Nanobody edits against a putative restriction endonuclease domain-containing protein

The target is a putative restriction endonuclease domain-containing protein from Cyanophyceae.

Target sequence: MTIATYKWTIDRYHQAIDSGIFDGQNLELLRGDLILMPPEGEPHVYFSDRTAQILRGLLLGQAQVRESRPVTLPNGSEPQPDLAIVQPLDTVYLEHHPYPENILWLVEYSYTTLKYDLGDKQIVYAQSEIPEYWVVNLQDLQLTVFRDPSPSGYRTVNNFQDGNISPLAFPSISIEVRRLFEVNRSS

Starting nanobody, numbered sequentially along the chain: EVQLQASGGGLVQPGGSLRLSCAASGITSNKIINSWYRQAPGKQREVVATIYVFGTTYYQDSVEGRFTISRDMAKNTVYLQMNSLKPEDTAVYFCNAYDIARTGDEYWGQGTQVTVSS

In silico complex, binder last:
């Protein structure tokens, strides 16, 4: 090997953050690559915040809902998913971000980053053995649900525009799909 | 490859107690939801108790306060402690494992008979 691109480790990424050189940057680490994330528009912020409120109401005491906070994954990855549904370990997360064993399910709201959320991110989450991953597509008003992780990606992919869905970890909870990306104007 | 073996059933008088056990082998995932179901003669199988991946529990209304589900992660064994038993608790009890990491693969044990009779 003669020349290669530098791949960041989690430890070096944290050292760089701690030094302040990334202050003011919206970054993720994905397989050792630093990814500059675009600003979020008003629909993205509104619906992700509303979904966090809905999930907290449904899940209270069973899991913690984290919004746009890091999760630490294998293979040099530390993304900031819009929602992470994790083990409710409180002060443990002062010591480290959630690891794959702490994560039940991840949600990304997507408009300008759709290829990234359906592509590279999907593969990284599957390789990390995250059981369930949702992409809420705000352009096409569609939910994509990824399940059954493998080294090559999620084996099961289903698309929904309406109806109800239950997350794998909480089968007794029913979520109306349209609430994820639509304001109810008729009630 | 995954096998669940339920045990601990028997005949008991009303107000008595039983403890059911469900030993699992072949499970490779650490993201398992465990449940106990029961089926009385001529009735549909119904969920009695569930223990979720992180240990939160849920109970059918008719058994809440009387039954306790628990799990020993080191032994891969799930328990149902049944106190204050009533004749209407008479059923075949089944344990269940639901692996959320493998497209929700679901595994069932053989039933164990619980009979509550004076």
């Amino acid at each position: 090997m003669t020349i290669a691109t530098y791949k960041w480790t989690i430890d070096r990424y944290h050292q760089a953050i701690d030094s302040g050189i990334f202050d003011g940057q919206n970054l993720e680490l994905l397989r050792g690559d630093l990814i500059l994330m675009p600003p979020e528009g008003e629909p993205h912020v509104y619906f992700s915040d509303r979904t966090a409120q809905i999930l907290r109401g449904l899940l209270l005491g069973q899991a913690q809902v984290r919004e746009s906070r890091p999760v630490t994954l294998p293979n040099g990855s530390e993304p900031q998913p819009d929602l992470a549904i994790v083990q409710p370990l409180d002060t443990v997360y002062l010591e480290h971000h959630p690891y794959p064993e702490n994560i039940l399910w991840l949600v990304e709201y997507s408009y300008t980053t759709l290829k990234y959320d359906l592509g590279d991110k999907q593969i990284v989450y599957a390789q990390s053995e995250i059981p369930e991953y949702w992409v809420v597509n705000l352009q096409d008003l569609q939910l994509t649900v990824f399940r059954d992780p493998s080294p090559s990606g999620y084996r099961t992919v289903n698309n929904f525009q309406d109806g109800n869905i239950s997350p794998l970890a909480f089968p007794s909870i029913s979520i109306e799909v349209r609430r994820l990306f639509e304001v109810n104007r008729s009630s | 490859e995954v096998q669940l073996q339920a045990s601990g059933g028997g005949l008991v008088q009303p107000g008595g107690s039983l403890r059911l056990s469900c030993a699992a082998s072949g499970i490779t995932s650490n993201k398992i939801i465990n449940s106990w179901y029961r089926q009385a003669p001529g009735k549909q199988r119904e969920v009695v108790a569930t223990i979720y991946v992180f240990g939160t529990t849920y109970y059918q209304d008719s058994v809440e306060g009387r039954f306790t589900i628990s799990r020993d992660m080191a032994k891969n064994t799930v328990y149902l402690q049944m106190n204050s038993l009533k004749p209407e608790d008479t059923a075949v009890y089944f344990c269940n494992a639901y692996d959320i990491a493998r497209t929700g693969d679901e595994y069932w044990g053989q039933g164990t008979q619980v009979t509550v009779s004076s």

All structures and binding changes here are computed predictions, not measurements.

1. Does T103I, in the binder's CDR3, do anything to predicted binding at all? Yes, it weakens it greatly. In the starting design, Thr103 hydrogen-bonds to the target's Asp148 and packs against both that loop residue and Thr156. With isoleucine, no reliable pose emerges. Isoleucine is bulkier and has no hydroxyl to offer a carboxylate, so lost hydrogen bonding and crowding are both plausible causes. The starting design stays.

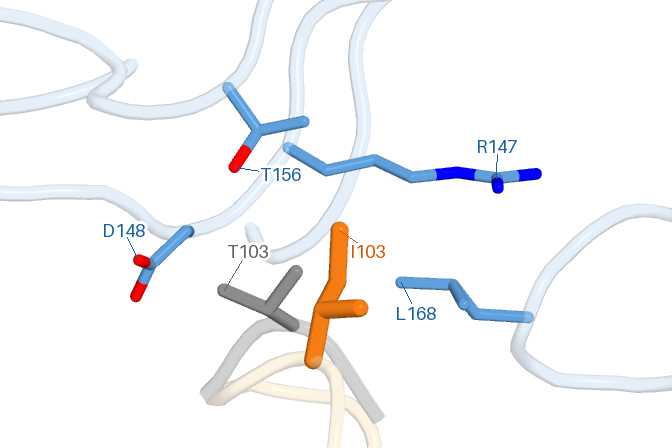
T103I beside Arg147, Asp148, Thr156 and Leu168, with the old side chain in gray, the new one in orange and the target's residues in blue. Dashes in these pictures mark polar contacts in a single prediction; the description keeps to bonds found in a majority of the models.

2. Up, down, or flat: predicted binding after F54N, in CDR2? Down, by a lot. The binder's Phe54 rests against the target's Gln87, Asn102 and Leu104, reaching a loop, a helix and a strand at once. The asparagine variant cannot be placed on the target with confidence. A small polar amide probably cannot cover the surface that the broad, nonpolar ring does, so Phe54 is kept.

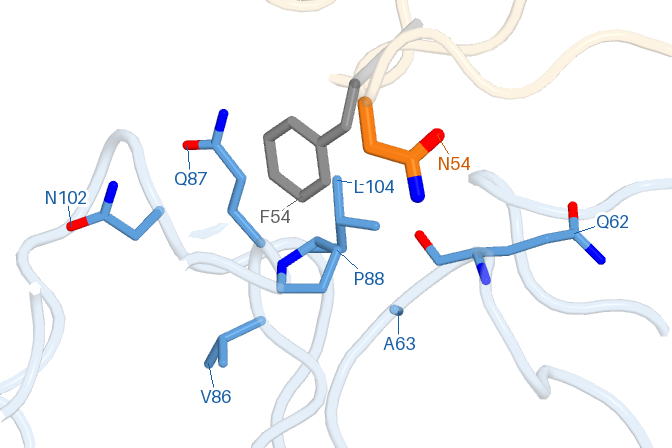
F54N, with the variant laid onto the earlier design's pose, near the target's Val86, Gln87, Asn102 and Leu104.

3. Does K31Q, in CDR1, make this nanobody a better binder in the model? No, a much worse one. Lys31 hydrogen-bonds to the backbone of the target's helical Pro100 and lies against Pro131. Glutamine leaves the complex without a dependable pose. It can also donate hydrogen bonds, but it is shorter and uncharged, which suggests that lysine's reach or charge matters here. The starting design remains the best so far.

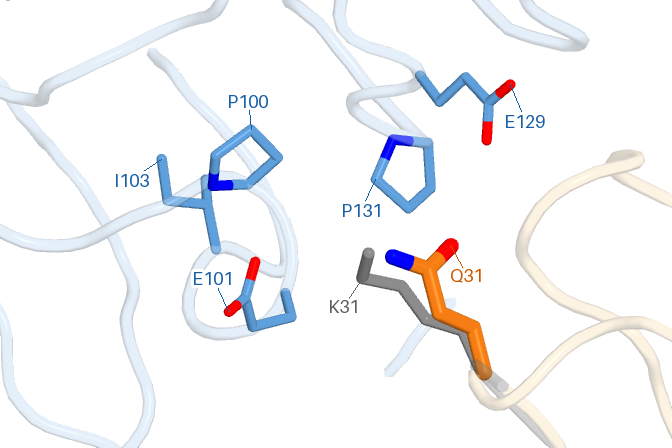
K31Q, with the variant laid onto the earlier design's pose, near the target's Pro100, Glu101, Glu129 and Pro131.

4. Does Y58K, in CDR2, change predicted binding? Yes, it strengthens it. Tyr58 has no consistent contact with the target, whereas lysine just reaches the target's loop residue Ser172. A flexible chain with a charged tip may suit this polar spot better than a rigid ring. Contacts also shift in CDR3, where the binder's Thr103 gains packing against the target's Leu168 and Tyr98 loses it, so the benefit need not be local. Y58K is carried forward.

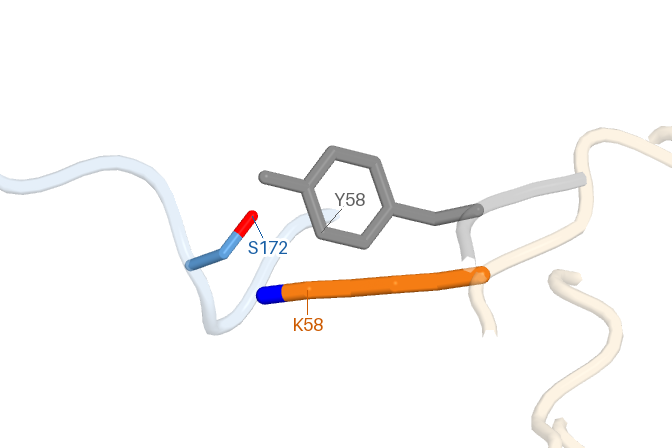
Y58K beside the target's Ser172.

5. Is modelled binding up, down, or flat after T56S, also in CDR2? Up. Thr56 packs against the target's loop residue Gln62, and serine keeps that contact while adding a hydrogen bond to it. Both residues carry a hydroxyl, but shedding threonine's methyl group may free it to turn toward the glutamine. T56S joins Y58K in the best design so far.

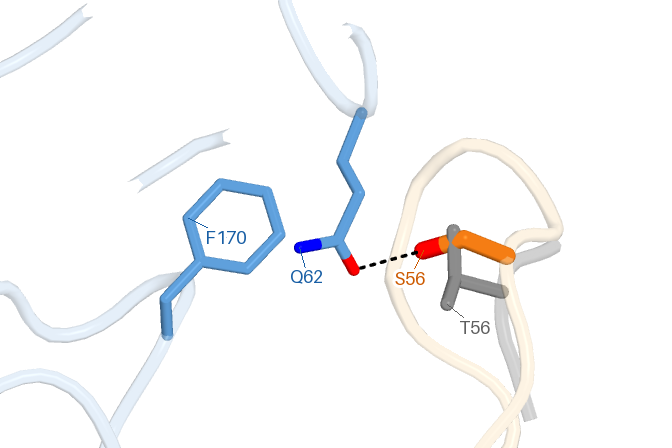
T56S beside the target's Gln62 and Phe170.

6. Does F54N, made on this updated design, give a better predicted binder? No, a far worse one. By this round the binder's Phe54 touches the target's strand residue Val86 as well as Gln87, Asn102 and Leu104. Asparagine again yields no trustworthy pose. The nearby CDR2 edits apparently cannot make up for losing the ring, and Phe54 stays.

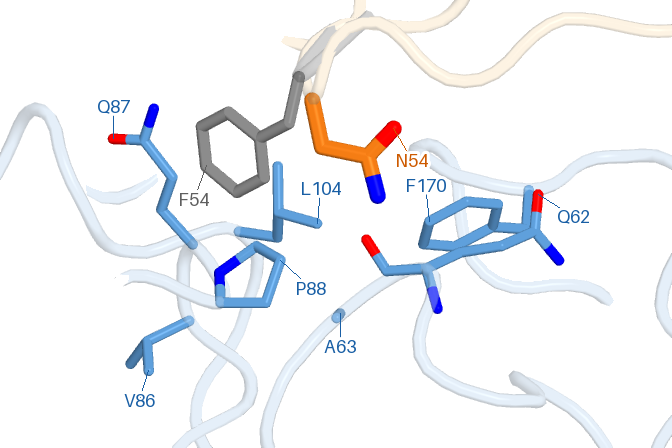
F54N, with the variant laid onto the earlier design's pose, near the target's Val86, Gln87, Leu104 and Phe170.

7. Does Y98F, in CDR3, do anything to computed binding? Not really, it's neutral. Tyr98 only grazes the target's Leu168, while phenylalanine, the same ring without its hydroxyl, packs against it. A nonpolar ring is a natural partner for leucine, but the fuller contact brings no clear predicted gain. The edit is not kept.

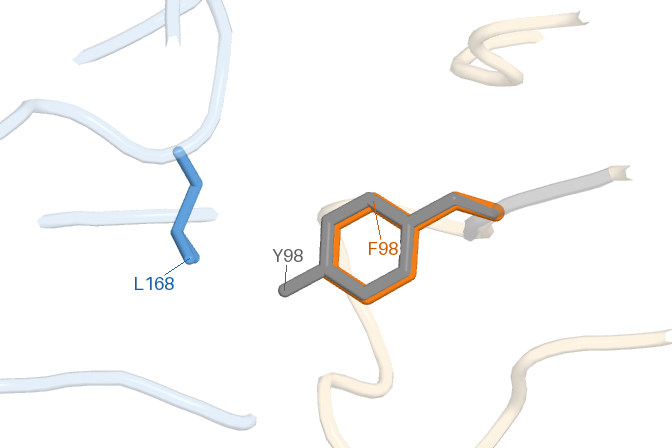
Y98F beside the target's Leu168.

8. Up, down, or flat: expected binding after Y52E, in CDR2? Down. The binder's Tyr52 packs against the target's loop residue Phe170. Glutamate still does, but the hydrogen bond between the binder's Ser56 and the target's Gln62 disappears. A carboxylate is probably a poorer neighbor for phenylalanine than another aromatic ring is, and Tyr52 may also help position the rest of CDR2. The tyrosine stays.

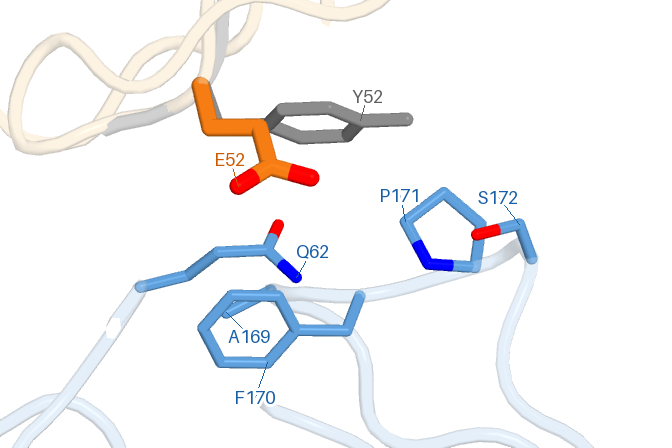
Y52E among the target's Gln62, Ala169, Phe170, Pro171 and Ser172.

9. Does G104S, in CDR3, make the design a better binder by prediction? Yes, it does. Neither glycine nor serine makes lasting contact with the target, so contacts do not explain the gain. Serine allows fewer backbone shapes than glycine and might steady the loop next to the binder's Thr103. The best design so far now carries T56S, Y58K and G104S.

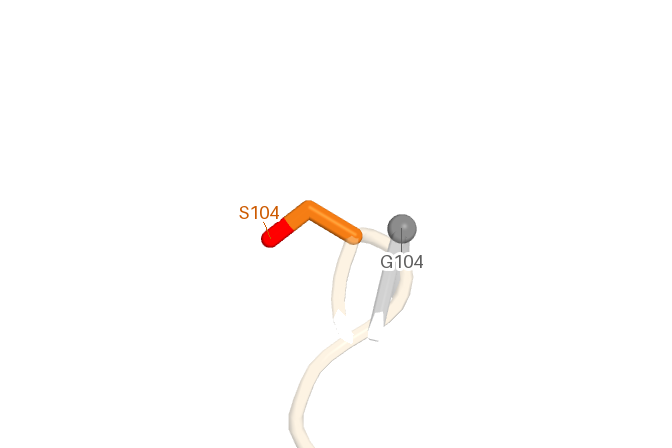
G104S, with no target residue close enough to be drawn.

10. With the binder's Ser104 in place, does Y98F affect predicted binding? Yes, it weakens it sharply. Tyr98 brushes the target's Leu168, and this time phenylalanine has no persistent target contact. Losing so light a touch hardly accounts for so large a drop. The same edit was neutral in round 7, before G104S, so its effect may depend on the shape of the surrounding loop. Tyr98 is retained.

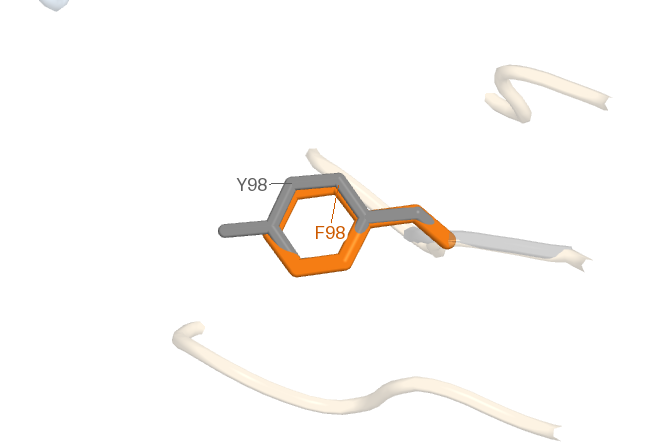
Y98F, with the old binder laid onto the new pose and no target residue close enough to be drawn.

11. Does modelled binding go up, go down, or stay flat after A101T, in CDR3? It stays flat. Ala101 lightly touches the target's loop residues Pro131, Asp148 and Pro149. The larger threonine packs against Pro131 but gives up the other contacts, which looks like an even trade. Alanine stays.

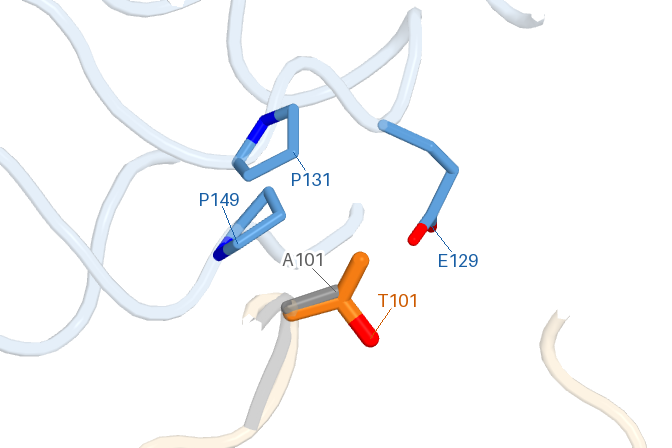
A101T near the target's Glu129, Pro131 and Pro149.

12. Does T103Q make for a better binder in the model? No, a much worse one. The binder's Thr103 now packs against the target's Arg147, Asp148 and Leu168, and its hydrogen bonding to Asp148 includes a backbone interaction. With glutamine, no convincing pose is found. Polarity alone seems insufficient, since the longer side chain would carry its polar group beyond where threonine holds its hydroxyl. The edit is discarded.

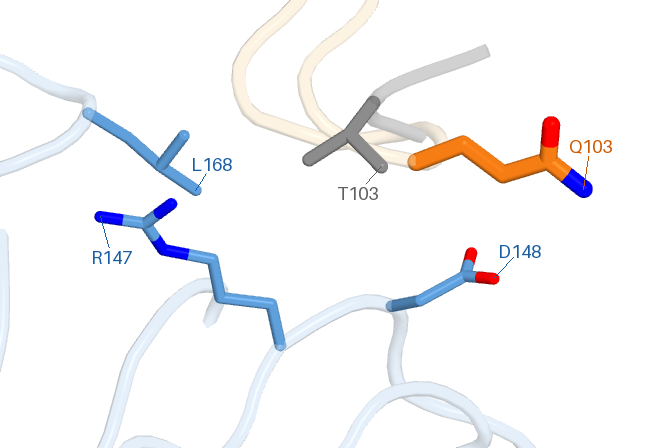
T103Q beside the target's Arg147, Asp148 and Leu168.

13. Does D99N, in CDR3, alter predicted binding at all? Not really. The edit removes a negative charge while keeping nearly the same shape, and neither side chain steadily engages the target. That charge appears to matter little to the interface. The best design so far keeps Asp99.

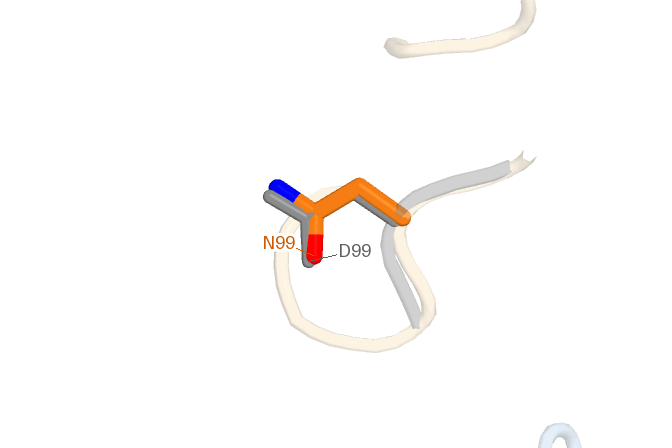
D99N, with no target residue near enough to be drawn.

14. Up, down, or flat: computed binding after N30T, in CDR1? Flat. The binder's Asn30 skims the target's helical Glu101, and threonine makes no regular contact. This marginal touch seems to contribute little. The edit is not carried forward.

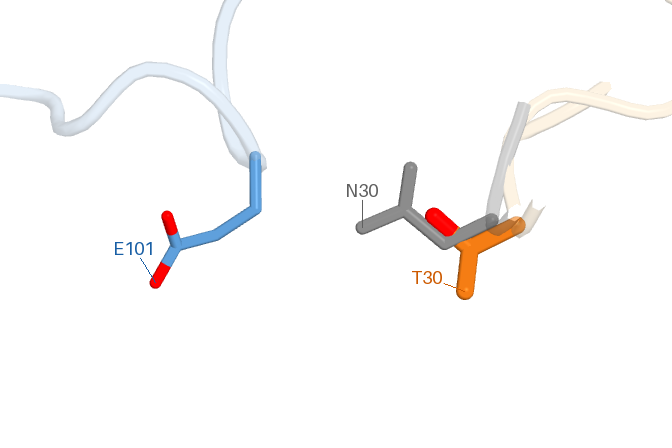
N30T near the target's Glu101.

15. Is the nanobody predicted to be a better binder with T103V? No, a worse one. Valine is almost the same shape as threonine, with a methyl in place of the hydroxyl. It preserves the packing against the target's Arg147, Asp148 and Leu168 but loses the hydrogen bonding to Asp148, including the backbone interaction. Alongside the steeper predicted drops with isoleucine and glutamine, this suggests that compact size preserves the fit and the hydroxyl adds to it. Thr103 stays.

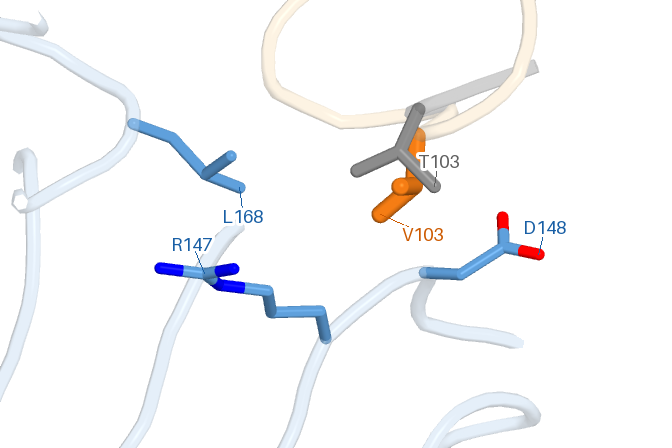
T103V beside the target's Arg147, Asp148 and Leu168.

16. Does I100L, in CDR3, do anything to expected binding? Yes, it weakens it greatly. The binder's Ile100 sits against a nonpolar patch formed by the target's Pro131, Leu168 and Ala169. Leucine touches the same residues, so the contacts do not explain the loss. Isoleucine branches closer to the backbone, which may fit the patch more closely or hold CDR3 in shape. Ile100 is kept.

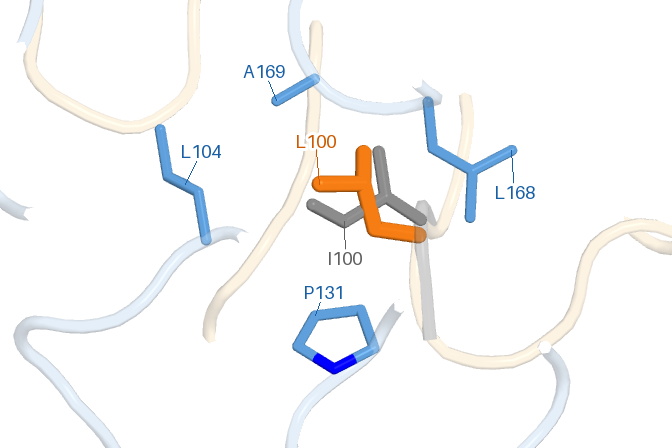
I100L among the target's Leu104, Pro131, Leu168 and Ala169.

The best design overall is the one from round 9, carrying T56S, Y58K and G104S. It is predicted to bind far better than the starting nanobody, and its interface is modelled with confidence.

Final sequence: EVQLQASGGGLVQPGGSLRLSCAASGITSNKIINSWYRQAPGKQREVVATIYVFGSTKYQDSVEGRFTISRDMAKNTVYLQMNSLKPEDTAVYFCNAYDIARTSDEYWGQGTQVTVSS

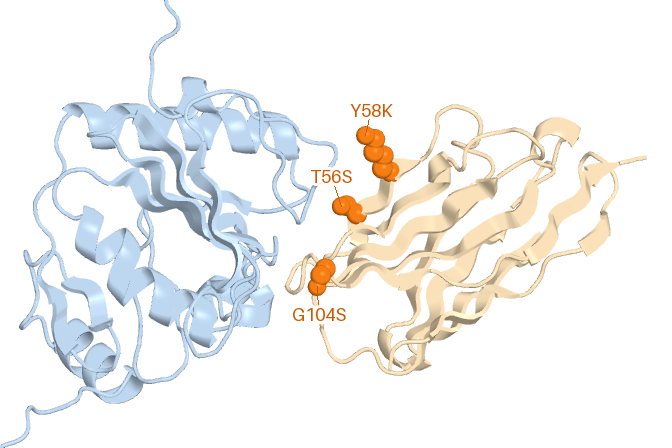
The final complex, with the target in pale blue, the binder in pale orange and the side chains that differ from the start as orange spheres.

For this target, the predictions favor closely fitted nonpolar packing with well-placed hydrogen bonds around it. In the binder's CDR3, they favor isoleucine at 100 against the target's Pro131, Leu168 and Ala169, and threonine at 103, compact and able to hydrogen-bond to Asp148. Serine is preferred to glycine at binder position 104, though it makes no steady target contact.

In CDR2, they favor aromatic rings at 52, against the target's Phe170, and at 54, across Val86, Gln87, Asn102 and Leu104. The binder's Ser56 offers a small hydroxyl to the target's Gln62, and Lys58 hydrogen-bonds to Ser172 in the final model. In CDR1, the long, positive Lys31 is favored for reaching the backbone of the target's Pro100. The binder's Ile33 and Val53 add nonpolar packing, and its Arg102 lies near the like-charged Arg155 of the target, but none of these was varied.

The swaps tried at binder positions 30, 99 and 101 make little predicted difference. The predictions argue against replacing the CDR2 rings with polar or charged groups, putting glutamine at 31, and enlarging Thr103 or removing its hydroxyl. They also warn against assuming that a conservative edit is safe: I100L, and Y98F once Ser104 is present, both carry large predicted losses.